How does a nanobody grip a surface that is both greasy and charged? On this TfoX N-terminal domain-containing protein from Microbacteriaceae, the site mixed methionines and aromatic rings with lysines and arginines, spread over strands and loops. A binder had to cover the oily groups without stranding the polar ones away from water.

All structures and binding effects described here were computed, and none were measured.

Target: MAKPHPDRERALERLTEVAAVLERPDVTMRRMFGSEGLAVRGKLFAFASTAGDLVVKLPEQRIGELGLDPMVMRGRPMREWAVVPYDAGEERWRTIAGEAYAFVDSISP

Starting nanobody: QLQLVESGGGLVQAGGSMRLSCAASRNIANYLMGWHRQAPGKQRELVAKIFGGLTDYADSVKGRFTISRDNTKNTVYLQMNSLKVEDTAVYYCAALTFGYGELYWGQGTQVTVSS

The two are predicted to dock like this:
């Protein structure tokens, strides 16, 4: 296993606290691909990036309204995945993760 | 929705080589694909992952294992060289779609490395 990036470890700690405050019994923590994320009914809605930021699934229009940058993979922006910087703070992570939960729950069968 | 089927596992002597395959039931070009393994009594751990042309490996396998994919066959491979007894584990293929955020696992294939 590659050593965890220190910024990812603090992001995982914050994500765990965000999950506890969310207090949704249908949310699970998933270990995958060397990181951890939150899922509702098996669908990921938030995870900690290698850079120590929060990555969330939201509608493309909402990402723009929130002023967030899209997650970029291989130079391609993902339309429904956005980056919330660590320095945005725990309260903003909570609020946006809650929106991501609601969005993913609403589009789940 | 996405089915993953691993194959290629078995018994191999230490120092040997083996290639695992993971056949996907649909196109995987836009998936994050990876191999995890679980040794008896241990937690499942990431071995290798691939997204586009980007790969990453656990420190314990760097230089010995290579993840690759063939999109024309919807298949991901793990080439394992210089195998060690500690590589003995069930190896699982995993896929994450960034569209709907769905995480899929295969059933696993046993790799046993004998001294």
């Amino acid at each position: 296993m590659a050593k965890p990036h220190p910024d990812r470890e603090r992001a995982l700690e914050r994500l765990t606290e965000v999950a506890a405050v969310l207090e949704r019994p249908d949310v699970t923590m998933r270990r995958m691909f060397g990181s951890e994320g939150l899922a509702v009914r098996g669908k990921l809605f938030a995870f900690a990036s290698t850079a120590g930021d929060l990555v969330v699934k939201l509608p493309e229009q909402r990402i723009g309204e929130l002023g967030l940058d899209p997650m970029v993979m291989r130079g391609r922006p993902m339309r429904e995945w956005a980056v919330v910087p660590y320095d945005a703070g725990e309260e903003r992570w909570r609020t946006i993760a809650g929106e991501a939960y609601a969005f993913v729950d609403s589009i789940s069968p | 929705q996405l089915q993953l089927v691993e194959s290629g596992g078995g018994l191999v002597q230490a120092g040997g080589s083996m290639r695992l395959s993971c056949a996907a039931s649909r196109n995987i070009a836009n998936y994050l694909m990876g191999w995890h393994r679980q040794a008896p009594g241990k937690q499942r751990e990431l071995v290798a992952k691939i997204f586009g042309g980007l790969t990453d490996y656990a420190d314990s396998v760097k230089g010995r294992f290579t993840i690759s994919r063939d999109n024309t066959k919807n298949t991901v491979y793990l080439q394992m060289n210089s195998l060690k007894v500690e590589d003995t584990a069930v190896y699982y293929c995993a896929a994450l779609t960034f569209g709907y955020g769905e995480l899929y696992w295969g059933q696993g294939t046993q790799v046993t490395v004998s001294s």

Numbering runs sequentially along each chain, with no antibody scheme. Each design was made from the incumbent, the best sequence up to that point, and ranked against it.

## Design 1: G101W

G101W put tryptophan in place of a glycine in the binder's CDR3 loop. The starting nanobody had no reliable pose from which to read contacts. In predicted binding, the advantage went to the incumbent. The variant had no reliable pose either, leaving the loss unexplained.

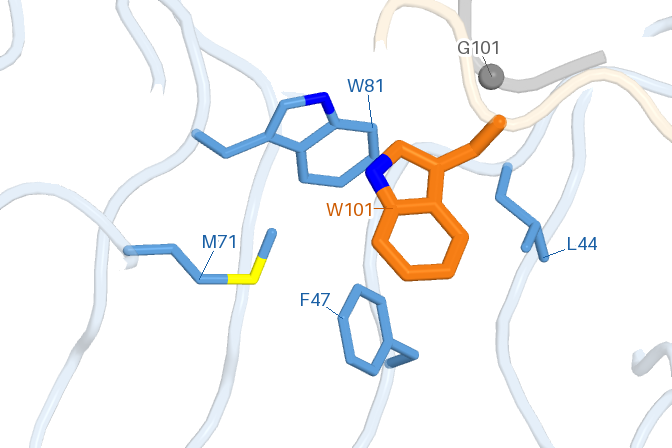
G101W near target L44, F47, M71 and W81, with the old side chain gray, the new one orange and target residues blue. Each close-up shows one of several predicted models, with close polar atoms joined by dashes; the text counts only contacts that most of the models share.

## Design 2: G101A

G101A gave the same glycine a methyl group. This variant was predicted to bind more strongly, and it became the incumbent. A defined pose appeared, with A101 making a backbone-to-backbone hydrogen bond to target L44 and resting against target L44, K57 and W81. Alanine may have filled a small space while stiffening the loop.

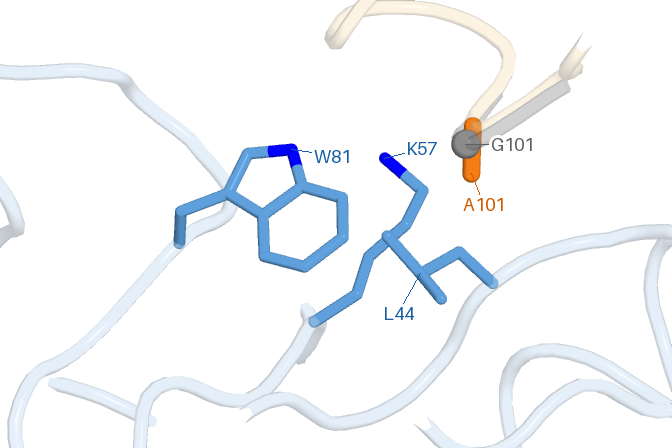
G101A with target L44, K57 and W81.

## Design 3: A95L

A95L enlarged a CDR3 alanine that only grazed target F33. Relative to the incumbent, predicted binding deteriorated sharply. No dependable pose remained, perhaps because leucine crowded the base of the loop.

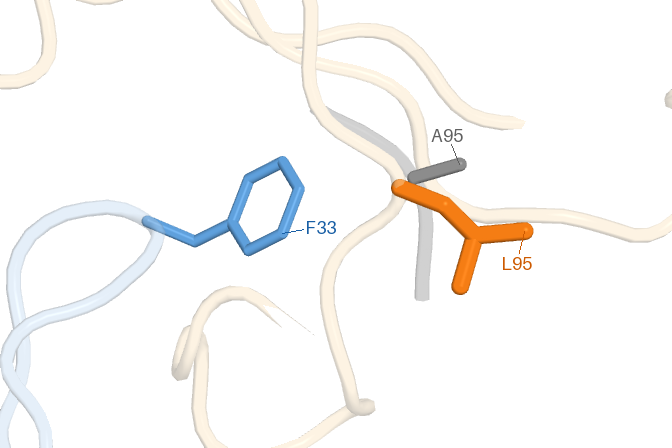
A95L laid onto the earlier design's pose, beside target F33.

## Design 4: L32Y

L32Y replaced a CDR1 leucine that lay against target F33. The incumbent held a large advantage in modelled binding. The variant could not be placed with confidence, suggesting that a rigid phenol ring did not fit where leucine had.

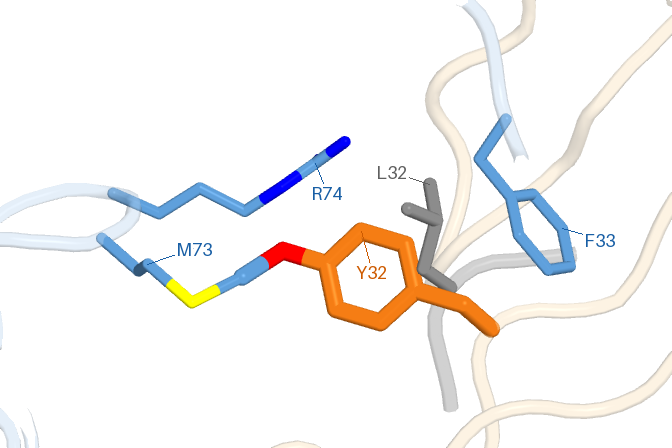
L32Y with target F33, M73 and R74.

## Design 5: T97D

T97D put a negative charge at a CDR3 position with no lasting target contact. The variant was predicted to bind more strongly and was carried forward. D97 found no regular partner either, although binder A101 now leaned on target K43. The contacts offered no direct explanation, but aspartate may have shaped the loop or complemented the site's positive charge.

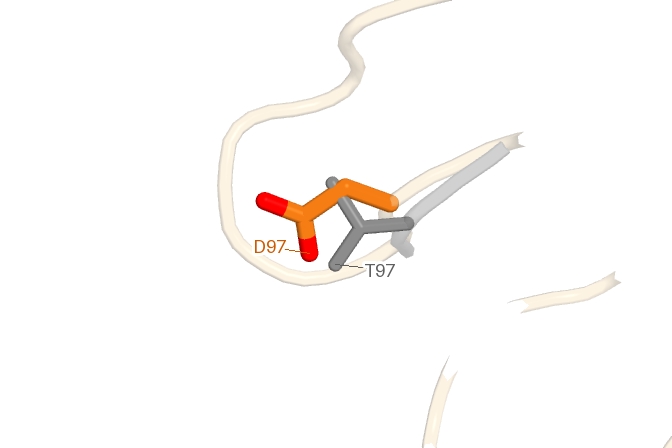
T97D, with no target residue close enough to draw.

## Design 6: A101W

A101W replaced the binder alanine nestled among target K43, L44, K57 and W81. Against the incumbent, computed binding fell steeply. The pose became uncertain, as might be expected of an indole forced into a space suited to a methyl group.

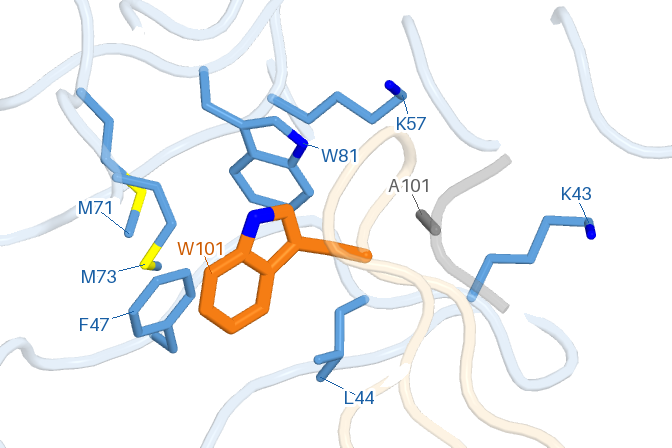
A101W amid target residues including K43, L44, K57 and W81.

## Design 7: G99P

G99P changed a CDR3 glycine whose backbone hydrogen-bonded to target K57. The binding prediction favored the incumbent. Proline kept that bond, but binder K49 lost its own to the backbone of target F33. Restricting the loop may have shifted how the nanobody sat.

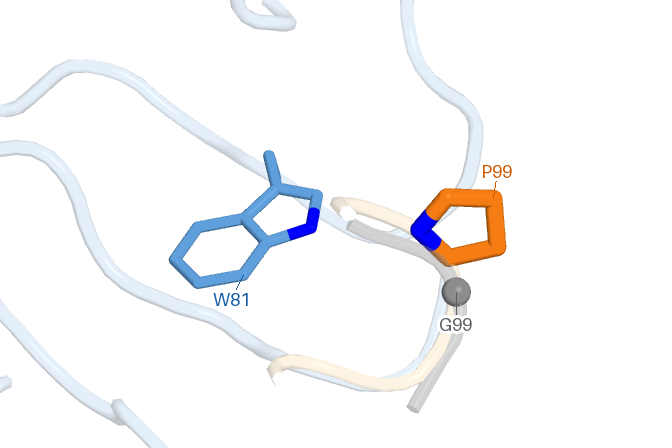
G99P beside target W81.

## Design 8: Y100S

Y100S trimmed a CDR3 tyrosine that merely brushed target K43. The variant was predicted to bind far more strongly, and it took over as incumbent. Serine only skimmed target K43 and I107, but binder L103 gained a backbone-to-backbone hydrogen bond with target G42, and binder W105 settled on target M32. Removing the ring apparently let the neighboring stretch lie closer.

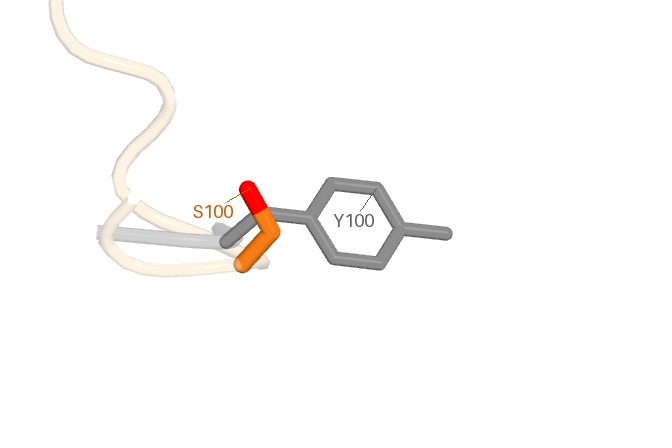
Y100S, with no target residue within drawing range.

## Design 9: F51Q

F51Q swapped a CDR2 phenylalanine, which rested on target M73 and M78, for a polar amide. Predicted binding declined relative to the incumbent. Glutamine scarcely reached target M73 and R74, while binder F98 picked up target F47 but lost its backbone hydrogen bond to target K57. The methionines likely preferred an aromatic face.

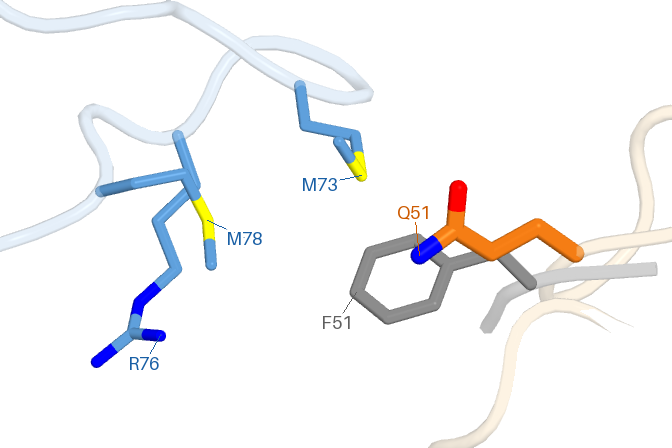
F51Q with target M73, R76 and M78.

## Design 10: S100N

S100N enlarged the binder serine that lightly touched target K43 and I107. The predicted advantage in binding stayed with the incumbent. N100 made a backbone hydrogen bond to target K43, but binder L103 lost its bond to target G42 and traded target R30 and L44 for F33. The local gain seemed to unseat the segment downstream.

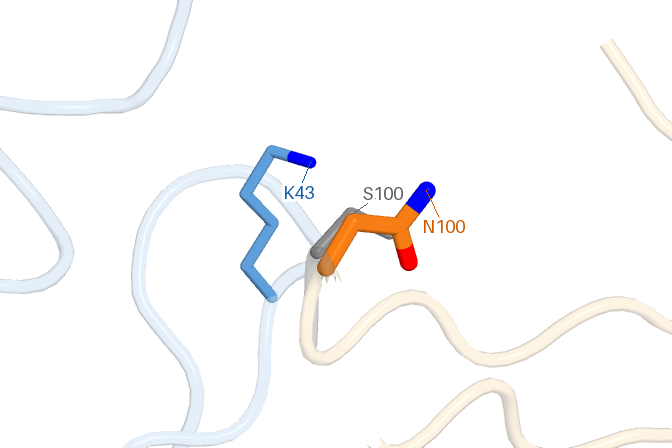
S100N beside target K43.

## Design 11: M33V/Y57I/L103I

M33V/Y57I/L103I changed all three CDRs. Binder M33 had grazed target F33, and binder Y57 had no consistent contact. Binder L103 had touched target R30, M32 and L44 and bonded to G42. The variant was computed to bind more strongly than the incumbent, and all three mutations were kept.

Binder V33 and I57 engaged no more than their predecessors, while I103 retained everything except target R30. This comparison alone could not divide the credit.

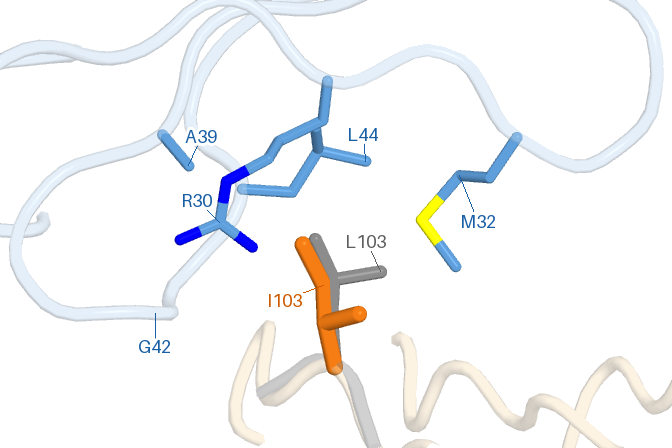
L103I with target R30, M32, A39, G42 and L44.

## Design 12: F98V

F98V shrank a CDR3 phenylalanine that sat among target M71, M73, M78 and W81, its backbone hydrogen-bonded to target K57 and W81. Compared with the incumbent, modelled binding dropped greatly. Valine kept only the bond to W81, a residue that binder A101 now also touched. It was probably too short to reach into the methionine cluster.

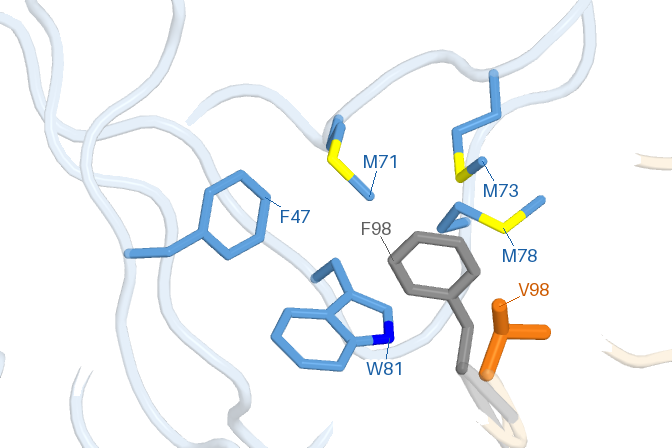
F98V with target F47, M71, M73, M78 and W81.

## Design 13: E102D

E102D shortened the CDR3 glutamate that lay along target K43 and formed a salt bridge with it. Predicted binding was about tied, so the incumbent stayed. Aspartate preserved both interactions, and binder S100 added a backbone hydrogen bond to the same lysine. Charge seemed to matter more than reach.

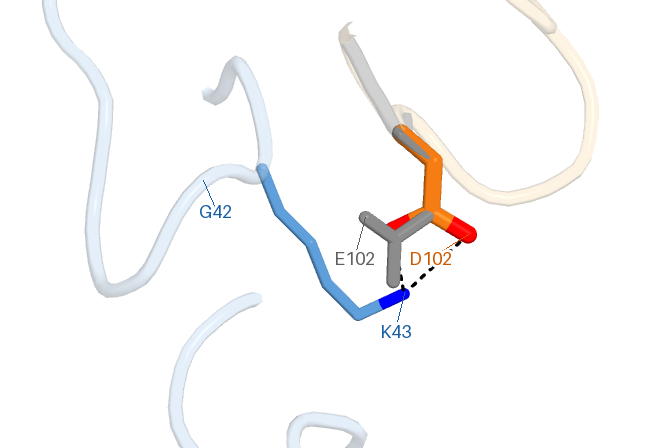
E102D with target G42 and K43.

## Design 14: I103L

I103L restored leucine where the binder's isoleucine touched target M32 and L44 and bonded to G42. The variant was predicted to bind less strongly than the incumbent. Leucine kept those contacts and regained target R30, so contacts did not explain the loss. The reversal did suggest that isoleucine had contributed in design 11, perhaps because its beta-branched side chain favors an extended backbone.

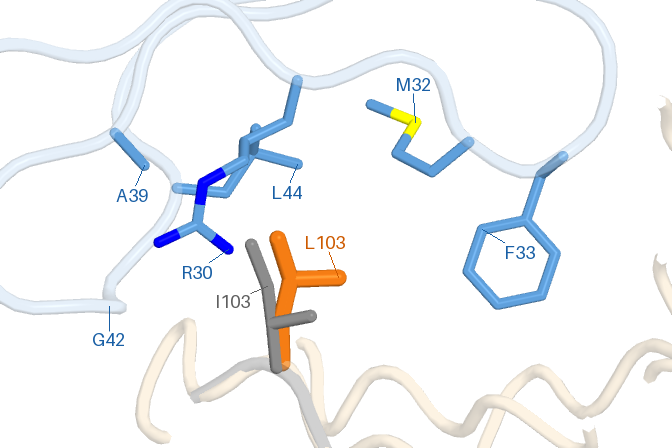
I103L amid target residues including R30, M32, G42 and L44.

## Design 15: K49I

K49I replaced a CDR2 lysine that pressed against target F33 and hydrogen-bonded to its backbone. Relative to the incumbent, computed binding deteriorated badly. Isoleucine kept the packing but had no amine for the bond. Binder I103 also lost its bond to target G42, binder L32 met target M73, and binder R44 came up against the like-charged target R31. The lysine may have set the nanobody's orientation.

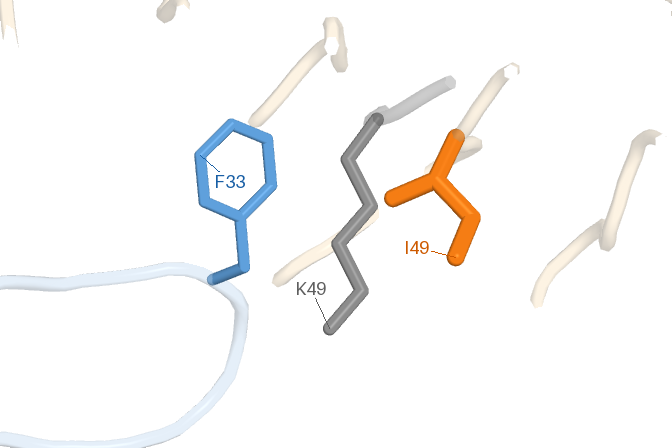
K49I beside target F33.

## Design 16: A101L

A101L enlarged the binder alanine that touched target K43, L44 and K57 and paired with the L44 backbone. The incumbent's predicted advantage in binding was large. As with tryptophan, no trustworthy pose emerged, pointing to a tight size limit.

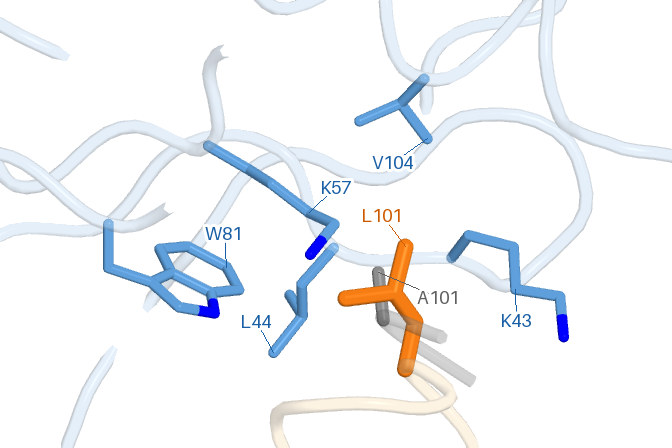
A101L with target K43, L44, K57, W81 and V104.

## Design 17: S100T/A101G/I103E

S100T/A101G/I103E altered three CDR3 residues. S100 had brushed target K43, A101 had fitted against target K43, L44 and K57, and I103 had covered target M32 and L44. The variant was predicted to bind far less strongly than the incumbent.

T100 just reached target K43 and K57, and G101 kept only its backbone bond to target L44. E103 touched target M32 and formed a salt bridge with R30, but lost L44 and the G42 bond. Binder F51 also left target M78. Lost packing and backbone pairing may have outweighed the salt bridge, though no single mutation could be blamed.

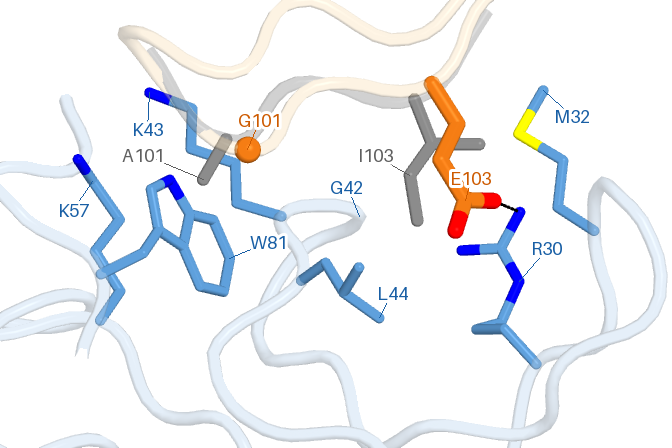
A101G/I103E amid target residues including R30, M32, G42 and L44.

## Design 18: K49S/G53D/I103K

K49S/G53D/I103K replaced the binder lysine holding target F33, a CDR2 glycine grazing target R74, and the isoleucine on target M32 and L44. Predicted binding fell far below the incumbent's. No reliable pose remained. Losing the K49 bond and bringing a positive charge near target R30 were both plausible causes, but their effects could not be separated.

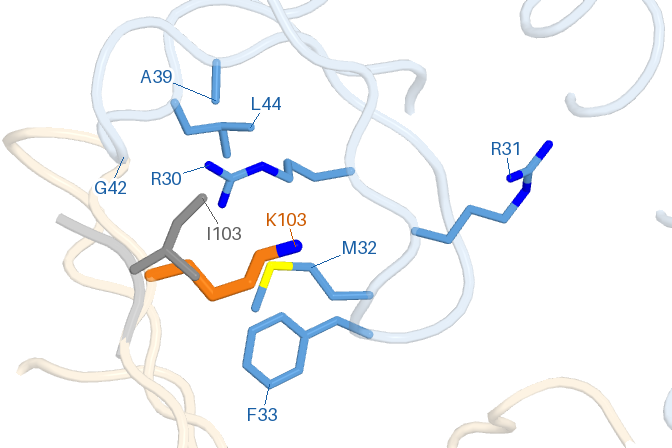
I103K laid onto the earlier design's pose, near target residues including R30, M32, G42 and L44.

## What the target wants

The best sequence overall was design 11, which carried M33V/Y57I/T97D/Y100S/G101A/L103I. It had a confidently modelled interface and was predicted to bind far better than the start.

Final nanobody: QLQLVESGGGLVQAGGSMRLSCAASRNIANYLVGWHRQAPGKQRELVAKIFGGLTDIADSVKGRFTISRDNTKNTVYLQMNSLKVEDTAVYYCAALDFGSAEIYWGQGTQVTVSS

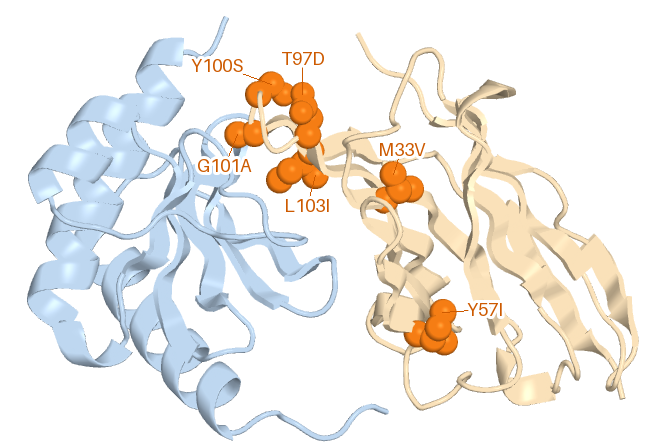
The whole final complex, with the target pale blue, the binder pale orange and side chains that differ from the start as orange spheres.

The predictions favored a binder that covered two greasy patches. Target F33 was surrounded by binder L32, H36, L46, K49, A94 and L96, with H36 and K49 also hydrogen-bonding to its backbone. The cluster of target M71, M73, M78 and W81 was best served by aromatic rings at binder positions 51 and 98.

They also favored a CDR3 backbone paired with target G42 and L44. That stretch of the binder did best with glycine at 99, serine at 100, alanine at 101, either acid at 102 facing target K43, and isoleucine at 103, which shared target M32 with binder W105. Aspartate at binder position 97 helped without a steady contact.

The changes to avoid, according to these predictions, were extra bulk at binder positions 32, 95, 100 and 101, proline at 99, and loss of the lysine at 49 or the ring at 51 or 98. Every variant seen to give up the backbone bond to target G42 ranked lower, even when it gained a hydrogen bond or salt bridge in return.